# Nanobody design review: a bacterial DUF4160 domain-containing protein

Target, a bacterial DUF4160 domain-containing protein: MPTVQQIPGPYRLYFYSFDCTEPPHVHVQRERMVCKFWLDPLMLCDNHGFTPHELRKIRHLIERYNDHIMEAWYEHCGETPDYD

Starting nanobody (VHH): DVQLVESGGGLVQPGGSLRLSCAASGFSIGIYSAGWFRQAPGKEREFIGAISAYGGSTYYADSEQGRFTISRDNSKNTLYLQMNSLRPEDTAVYYCAKAVLTYEDGGLSTNVDYWGQGTLVTVSS

In silico complex, binder last:
Amino acid sequence: MPTVQQIPGPYRLYFYSFDCTEPPHVHVQRERMVCKFWLDPLMLCDNHGFTPHELRKIRHLIERYNDHIMEAWYEHCGETPDYD
Amino acid sequence: DVQLVESGGGLVQPGGSLRLSCAASGFSIGIYSAGWFRQAPGKEREFIGAISAYGGSTYYADSEQGRFTISRDNSKNTLYLQMNSLRPEDTAVYYCAKAVLTYEDGGLSTNVDYWGQGTLVTVSS
Repeated sequence: MPTVQQIPGPYRLYFYSFDCTEPPHVHVQRERMVCKFWLDPLMLCDNHGFTPHELRKIRHLIERYNDHIMEAWYEHCGETPDYD
Repeated sequence: DVQLVESGGGLVQPGGSLRLSCAASGFSIGIYSAGWFRQAPGKEREFIGAISAYGGSTYYADSEQGRFTISRDNSKNTLYLQMNSLRPEDTAVYYCAKAVLTYEDGGLSTNVDYWGQGTLVTVSS
């Protein structure tokens, strides 16, 4: 379960090894709270425990570090976009 | 060093068509979302539409009237804007941008990372 490194704050951003069959996304955890965001477009998919205010903070964090998170997703999954 | 270079602007008559190109370097247009904006004289920069990286879905501003089509060619790392039925009100500097697209209850929003330098489109007789 790879963690996206170098993301500031109290959140752990990570991927499951079996998630690579889905569109790009990231799991976000703090303590017992977990959510899932689609990355393209960025959109909340699932939430367990986070408040709406905290989800807005998480969304802004993902927006700010989007390049890093997207690179980590493609490095983890090995899938490249269809281009020459 | 991310660069976006727009081309294809120029003078066109009302009712005409024009295709703008945006050549990207320093990132893959197939991995990151990208979009088109425009700025008419004296106005704020206005979102036209965007294409997502995964799956290539297109999203257009609510005010878009179906005259513009966004596409890309990943083999050339290039984004396109096809503009049809042009009107004098379309006169503006057109910019491509590398952006993060966010979809929420209030609609689509964009966070632009890098702007191109722009290409002028003038629609006049």

The site centred on the target's Asp40 and Pro41 loop and the adjoining strand residues Leu42 and Met43. The binder's CDR3 ran along that strand and reached a helical face carrying target Arg59, Glu63 and Asn66. CDR1 lay against target Asp67, Met70, Glu71 and Tyr74 and the acidic C-terminal tail, while CDR2 met target Pro23, Pro24, Asp40 and Pro41. Numbering is sequential along each chain and follows no antibody scheme.

Every structure and outcome here was computed, and none was measured in an assay.

## CDR3 along the strand and helix

Round 1 combined Val100→Ile and Tyr103→Ile, and predicted affinity was much higher. Ile100 rested on target Glu63 and Asn66, as valine had. Ile103 kept the tyrosine's packing against target Pro41 and Met43 and its backbone hydrogen bond to Leu42. Elsewhere, binder Tyr32 lost a hydrogen bond to target Glu71.

Since both positions kept their partners, the gain may have come from a closer aliphatic fit, though neither mutation can be credited alone. Both were carried into the working design, the best variant so far and the basis for each new round.

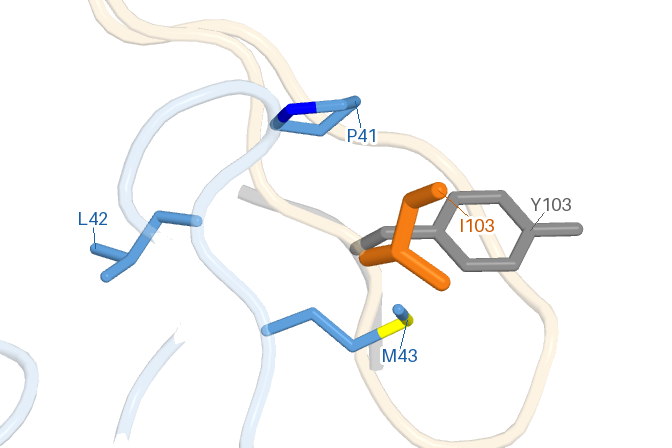
Tyr103→Ile beside target Pro41, Leu42 and Met43, with the old side chain gray, the new one orange and target residues blue. The close-ups each come from a single predicted structure, whose polar contacts are dashed; the description keeps to bonds found in a majority of the models.

## CDR1 and CDR2 near the target's tail

Round 2 tried Ile31→Trp in CDR1, and computed binding went down. Isoleucine had leaned on target Tyr74, and tryptophan kept that contact while also reaching Thr80. The contacts did not explain the decline, and Ile31 stayed.

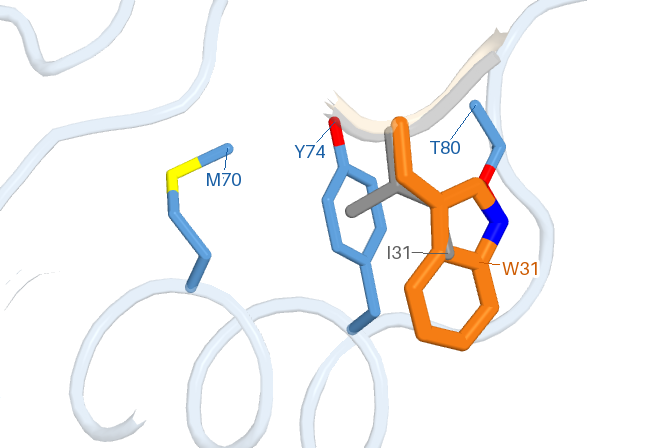
Ile31→Trp with target Met70, Tyr74 and Thr80.

In round 3, the CDR2 mutation Gly55→Pro was predicted to be harmful. Glycine had only grazed target Tyr83, and proline found no lasting partner. Next door, binder Tyr54 lost its backbone hydrogen bond to target Asp40. Proline restricts the backbone and lacks an amide hydrogen, so it may have distorted the turn presenting that bond.

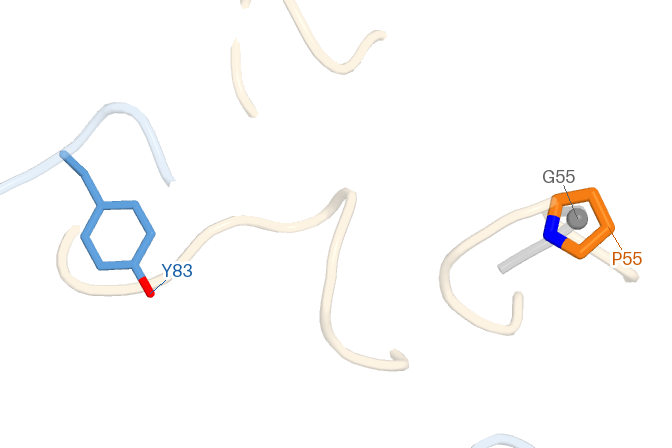
Gly55→Pro near target Tyr83.

## The Pro41 patch and the helical face

Round 4 made Leu101→Phe in CDR3, which lowered predicted affinity. The backbone hydrogen bond with target Leu42 survived, but leucine's packing against Pro41 was lost. A flat, rigid ring probably could not settle where the branched side chain had fitted.

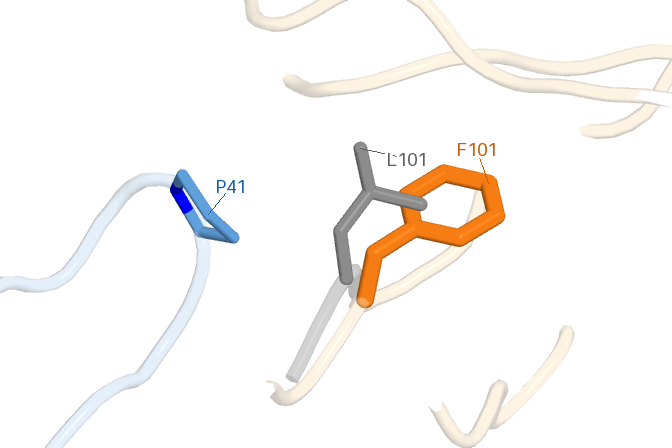
Leu101→Phe beside target Pro41.

Round 5 paired Tyr32→Trp in CDR1 with the reversion Ile100→Val, a combination expected to hurt. Tryptophan retained the tyrosine's contacts with target Asp67 and Met70 and added Glu71. Valine still touched target Asn66 but no longer reached Glu63. Either the larger ring or the shorter aliphatic side chain could have been responsible, and neither was kept.

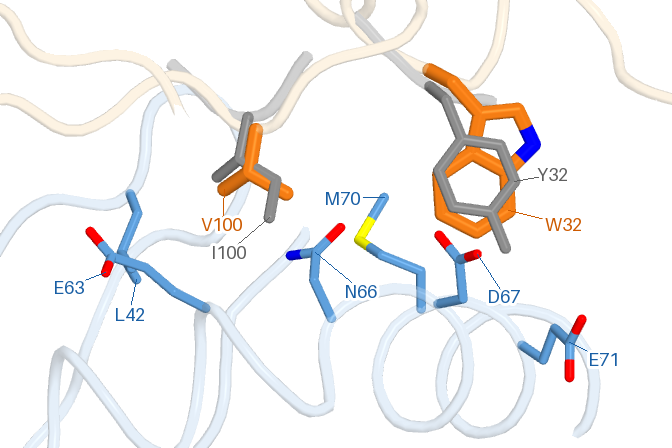
Tyr32→Trp and Ile100→Val with target Glu63, Asn66, Asp67, Met70 and Glu71.

## The CDR2 turn and the strand edge

Round 6 introduced Tyr54→Gly and Ile103→Arg, and computed binding fell steeply. Without its ring, position 54 stopped covering target Pro23 and Pro24, although its backbone bonded to Asp40 and now Tyr74. Arg103 held on to target Leu42 and Met43 but lost Pro41.

The binder also shifted. Its Tyr32 traded packing on target Met70 for a hydrogen bond to Glu71, its Thr102 left target Arg59, and its Leu108 met target Pro41. Proline rings offer good surfaces for aromatic and aliphatic side chains, so both mutations plausibly gave up useful packing.

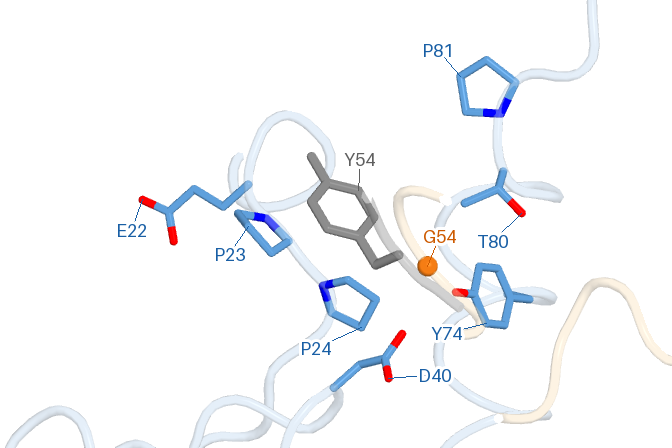
Tyr54→Gly among target residues including Pro23, Pro24, Asp40 and Tyr74.

Gly55→Arg, in round 7, was predicted to be strongly deleterious. The variant could not be placed reliably on the target, so its contacts were unknown. Glycine had made little contact itself, which suggested, as with proline, that its value lay in its small size or backbone freedom.

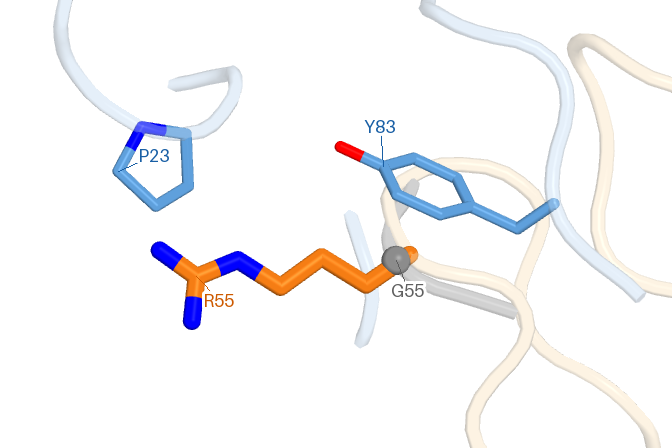
Gly55→Arg overlaid on the earlier design's pose, near target Pro23 and Tyr83.

Round 8 combined Tyr54→Met with Ile103→Thr, and predicted affinity was much lower. No dependable binding arrangement emerged. Methionine removed the ring that had lain on target Pro23 and Pro24, while threonine offered a smaller, more polar group for Pro41 and Met43. Poorer hydrophobic packing was a reasonable inference, but the two effects could not be separated.

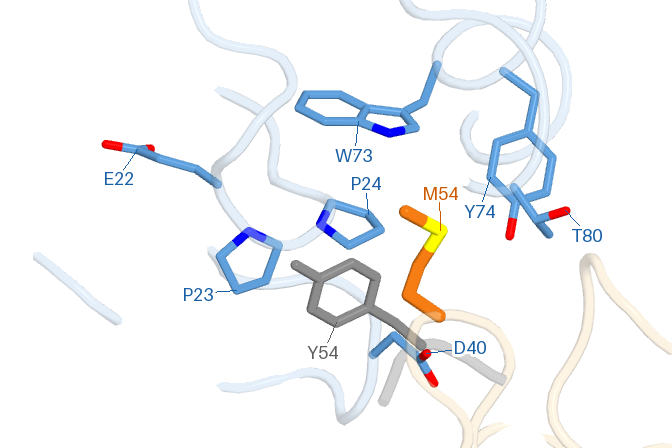
Tyr54→Met with target residues including Pro23, Pro24, Asp40 and Trp73.

With Tyr54→Val and Gly55→Tyr in round 9, computed binding dropped. Val54 kept the backbone bond to target Asp40 and packed against Pro24, Asp40 and Tyr83. Tyr55 took over the contact with target Pro23 and also met Tyr83, while binder Glu104 stopped packing against target Arg59. The new contacts apparently did not make up for replacing the original tyrosine and glycine. The working design remained that of round 1.

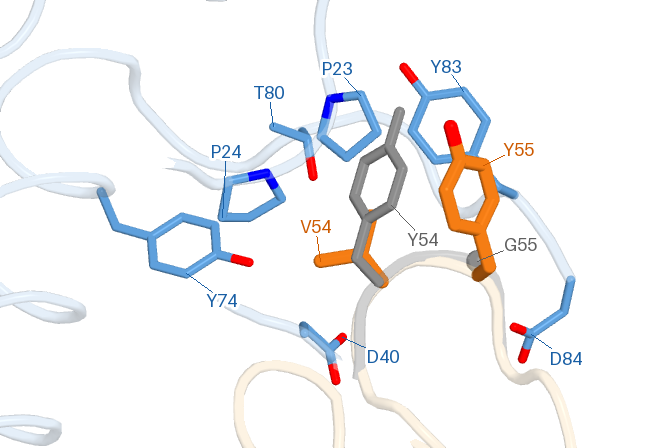
Tyr54→Val and Gly55→Tyr with target Pro23, Pro24, Asp40 and Tyr83.

## CDR3 on and off the contact surface

Round 10 made Gly107→Arg, which was predicted to be beneficial. Neither residue had a persistent contact with the target, and binder Thr102 lost its packing against target Arg59, so the contacts did not account for the gain. Arginine might have steadied the loop or added long-range attraction to an acidic target. Arg107 joined the working design.

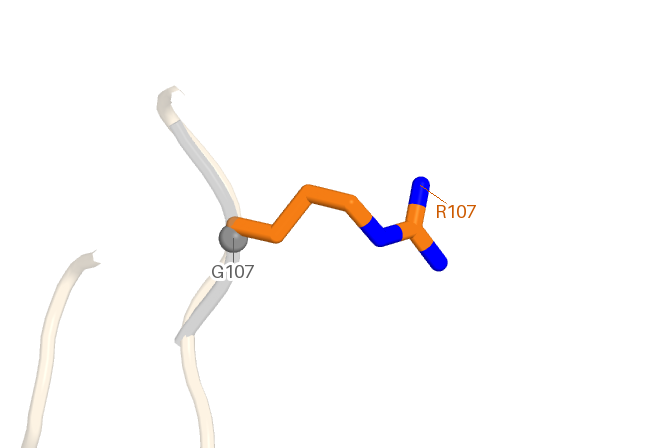
Gly107→Arg, with no target residue close enough to be drawn.

Leu101→Tyr, in round 11, was expected to hurt severely. Leucine had rested on target Pro41 and paired its backbone with Leu42, whereas the tyrosine variant gave no trustworthy model of the complex. Together with the phenylalanine result, this suggested that the position accommodated aromatic rings poorly. Leu101 was retained.

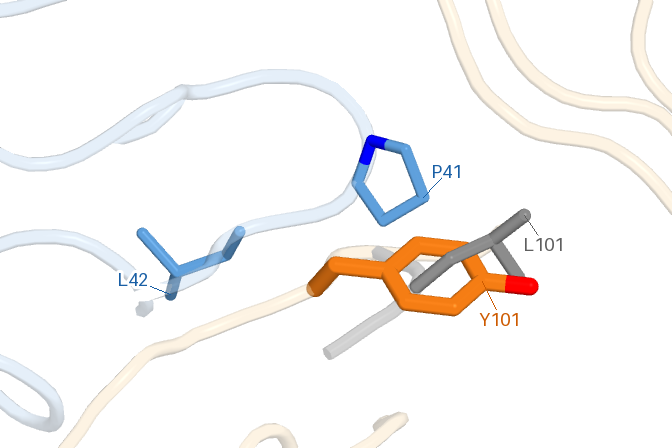
Leu101→Tyr overlaid on the earlier design's pose, beside target Pro41 and Leu42.

## CDR2 around target Asp40 and Pro41

In round 12, Ala53→Gly raised predicted affinity. The backbone hydrogen bond to target Asp40 persisted without the methyl group. Elsewhere, the binder's framework residue Arg72 gained a salt bridge with target Asp84, and binder Tyr32 lost a hydrogen bond to the backbone of target Asp67. A smaller, more flexible residue may have let the binder settle closer to the tail. Gly53 was carried forward.

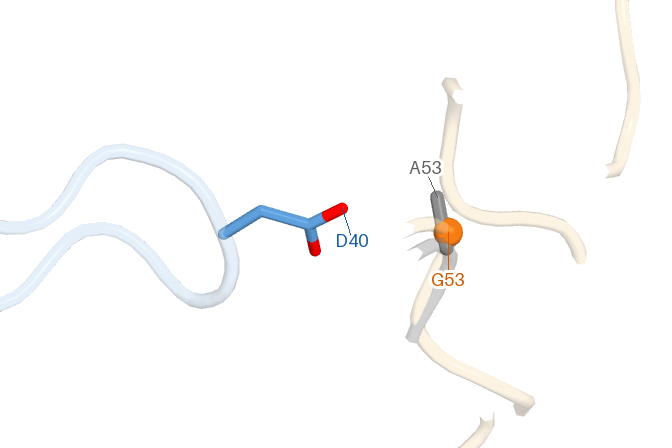
Ala53→Gly beside target Asp40.

Round 13 tested Tyr59→Ile, a mutation predicted to be deleterious. Tyrosine had packed against target Pro41, while isoleucine made no consistent contact. The shorter side chain probably could not span the gap, and Tyr59 stayed.

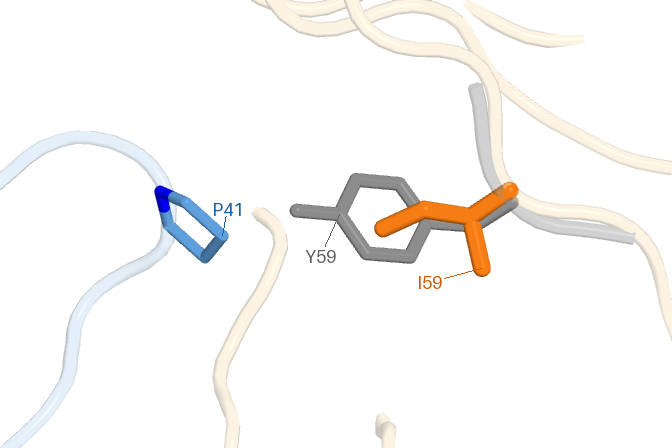
Tyr59→Ile near target Pro41.

## CDR1 and CDR3 along the helical face

Round 14 combined Ile31→Leu with Glu104→Asp, and the pair was predicted to be neutral. Leu31 still lay against target Tyr74, adding a backbone hydrogen bond to it and a contact with Glu79. Asp104 preserved both the packing and the salt bridge with target Arg59, while binder Tyr32 lost its packing on target Asp67. These conservative mutations may each have been harmless, or may have offset one another. Neither was adopted.

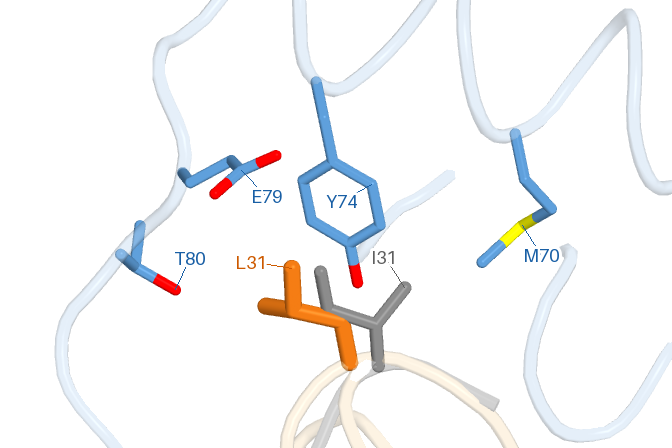
Ile31→Leu with target Met70, Tyr74, Glu79 and Thr80.

After Tyr32→Ser in round 15, computed binding went down. The ring had covered target Asp67 and Met70, but serine only brushed Asp67. Binder Tyr54 gained packing against target Asp40, apparently too little to compensate. A hydroxyl without the ring seemed insufficient here, so Tyr32 remained.

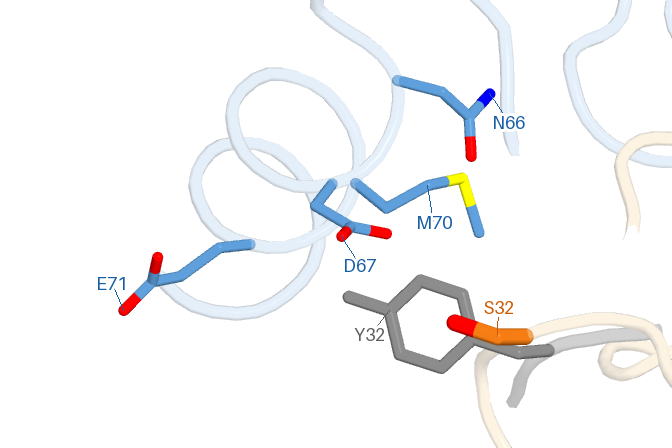
Tyr32→Ser with target Asn66, Asp67, Met70 and Glu71.

Round 16 made Glu104→Ser, and predicted affinity was about the same. Glutamate had packed against target Arg59 and formed a salt bridge with it, whereas serine scarcely reached it. The bridge probably contributed little net energy, as is common when water competes for charged groups. The working design kept Glu104.

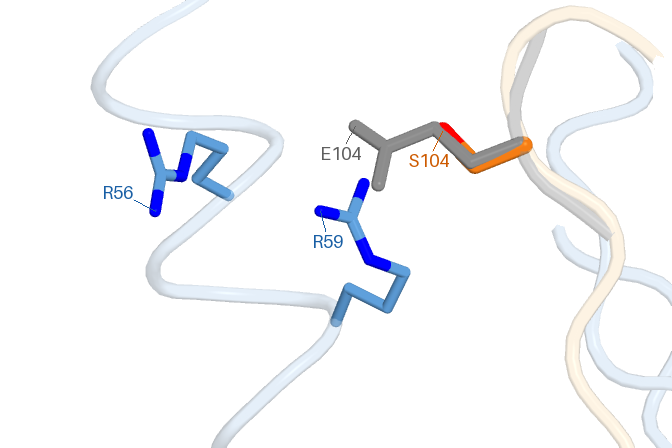
Glu104→Ser near target Arg56 and Arg59.

## The whole interface

The best design overall came from round 12 and carried Ala53→Gly, Val100→Ile, Tyr103→Ile and Gly107→Arg. Its predicted affinity was much higher than that of the starting nanobody, and its interface was modelled with confidence.

Final design: DVQLVESGGGLVQPGGSLRLSCAASGFSIGIYSAGWFRQAPGKEREFIGAISGYGGSTYYADSEQGRFTISRDNSKNTLYLQMNSLRPEDTAVYYCAKAILTIEDGRLSTNVDYWGQGTLVTVSS

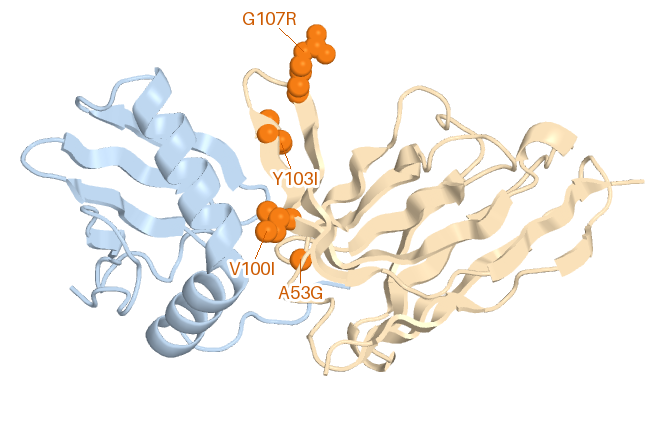
The final complex, with the target pale blue, the binder pale orange and side chains that differ from the start as orange spheres.

The predictions favored a binder that paired the backbone of positions 101 and 103 with target Leu42 and placed branched aliphatic side chains around that pairing. Leu101 covered target Pro41, Ile103 covered Pro41 and Met43, and Ile100 met Glu63 and Asn66, though the isoleucines were supported only as a pair. Tyrosine was preferred at binder position 32, against target Asp67 and Met70, and at 59, against target Pro41. It also appeared to suit position 54, over target Pro23 and Pro24, although that position was never mutated alone.

Glycine was favored at binder positions 53 and 55, in the turn that hydrogen-bonded to target Asp40, and arginine at 107 despite its lack of a steady partner. Binder Lys98 and Arg72 formed modelled salt bridges with target Asp67 and Asp84 but were not varied, while the charge at binder position 104 appeared dispensable.

The predictions argued against aromatic rings at binder position 101, tryptophan at 31, replacing Gly55, and shorter side chains at 32 or 59. They strongly disfavored giving up the ring at 54 while placing a polar or charged residue at 103.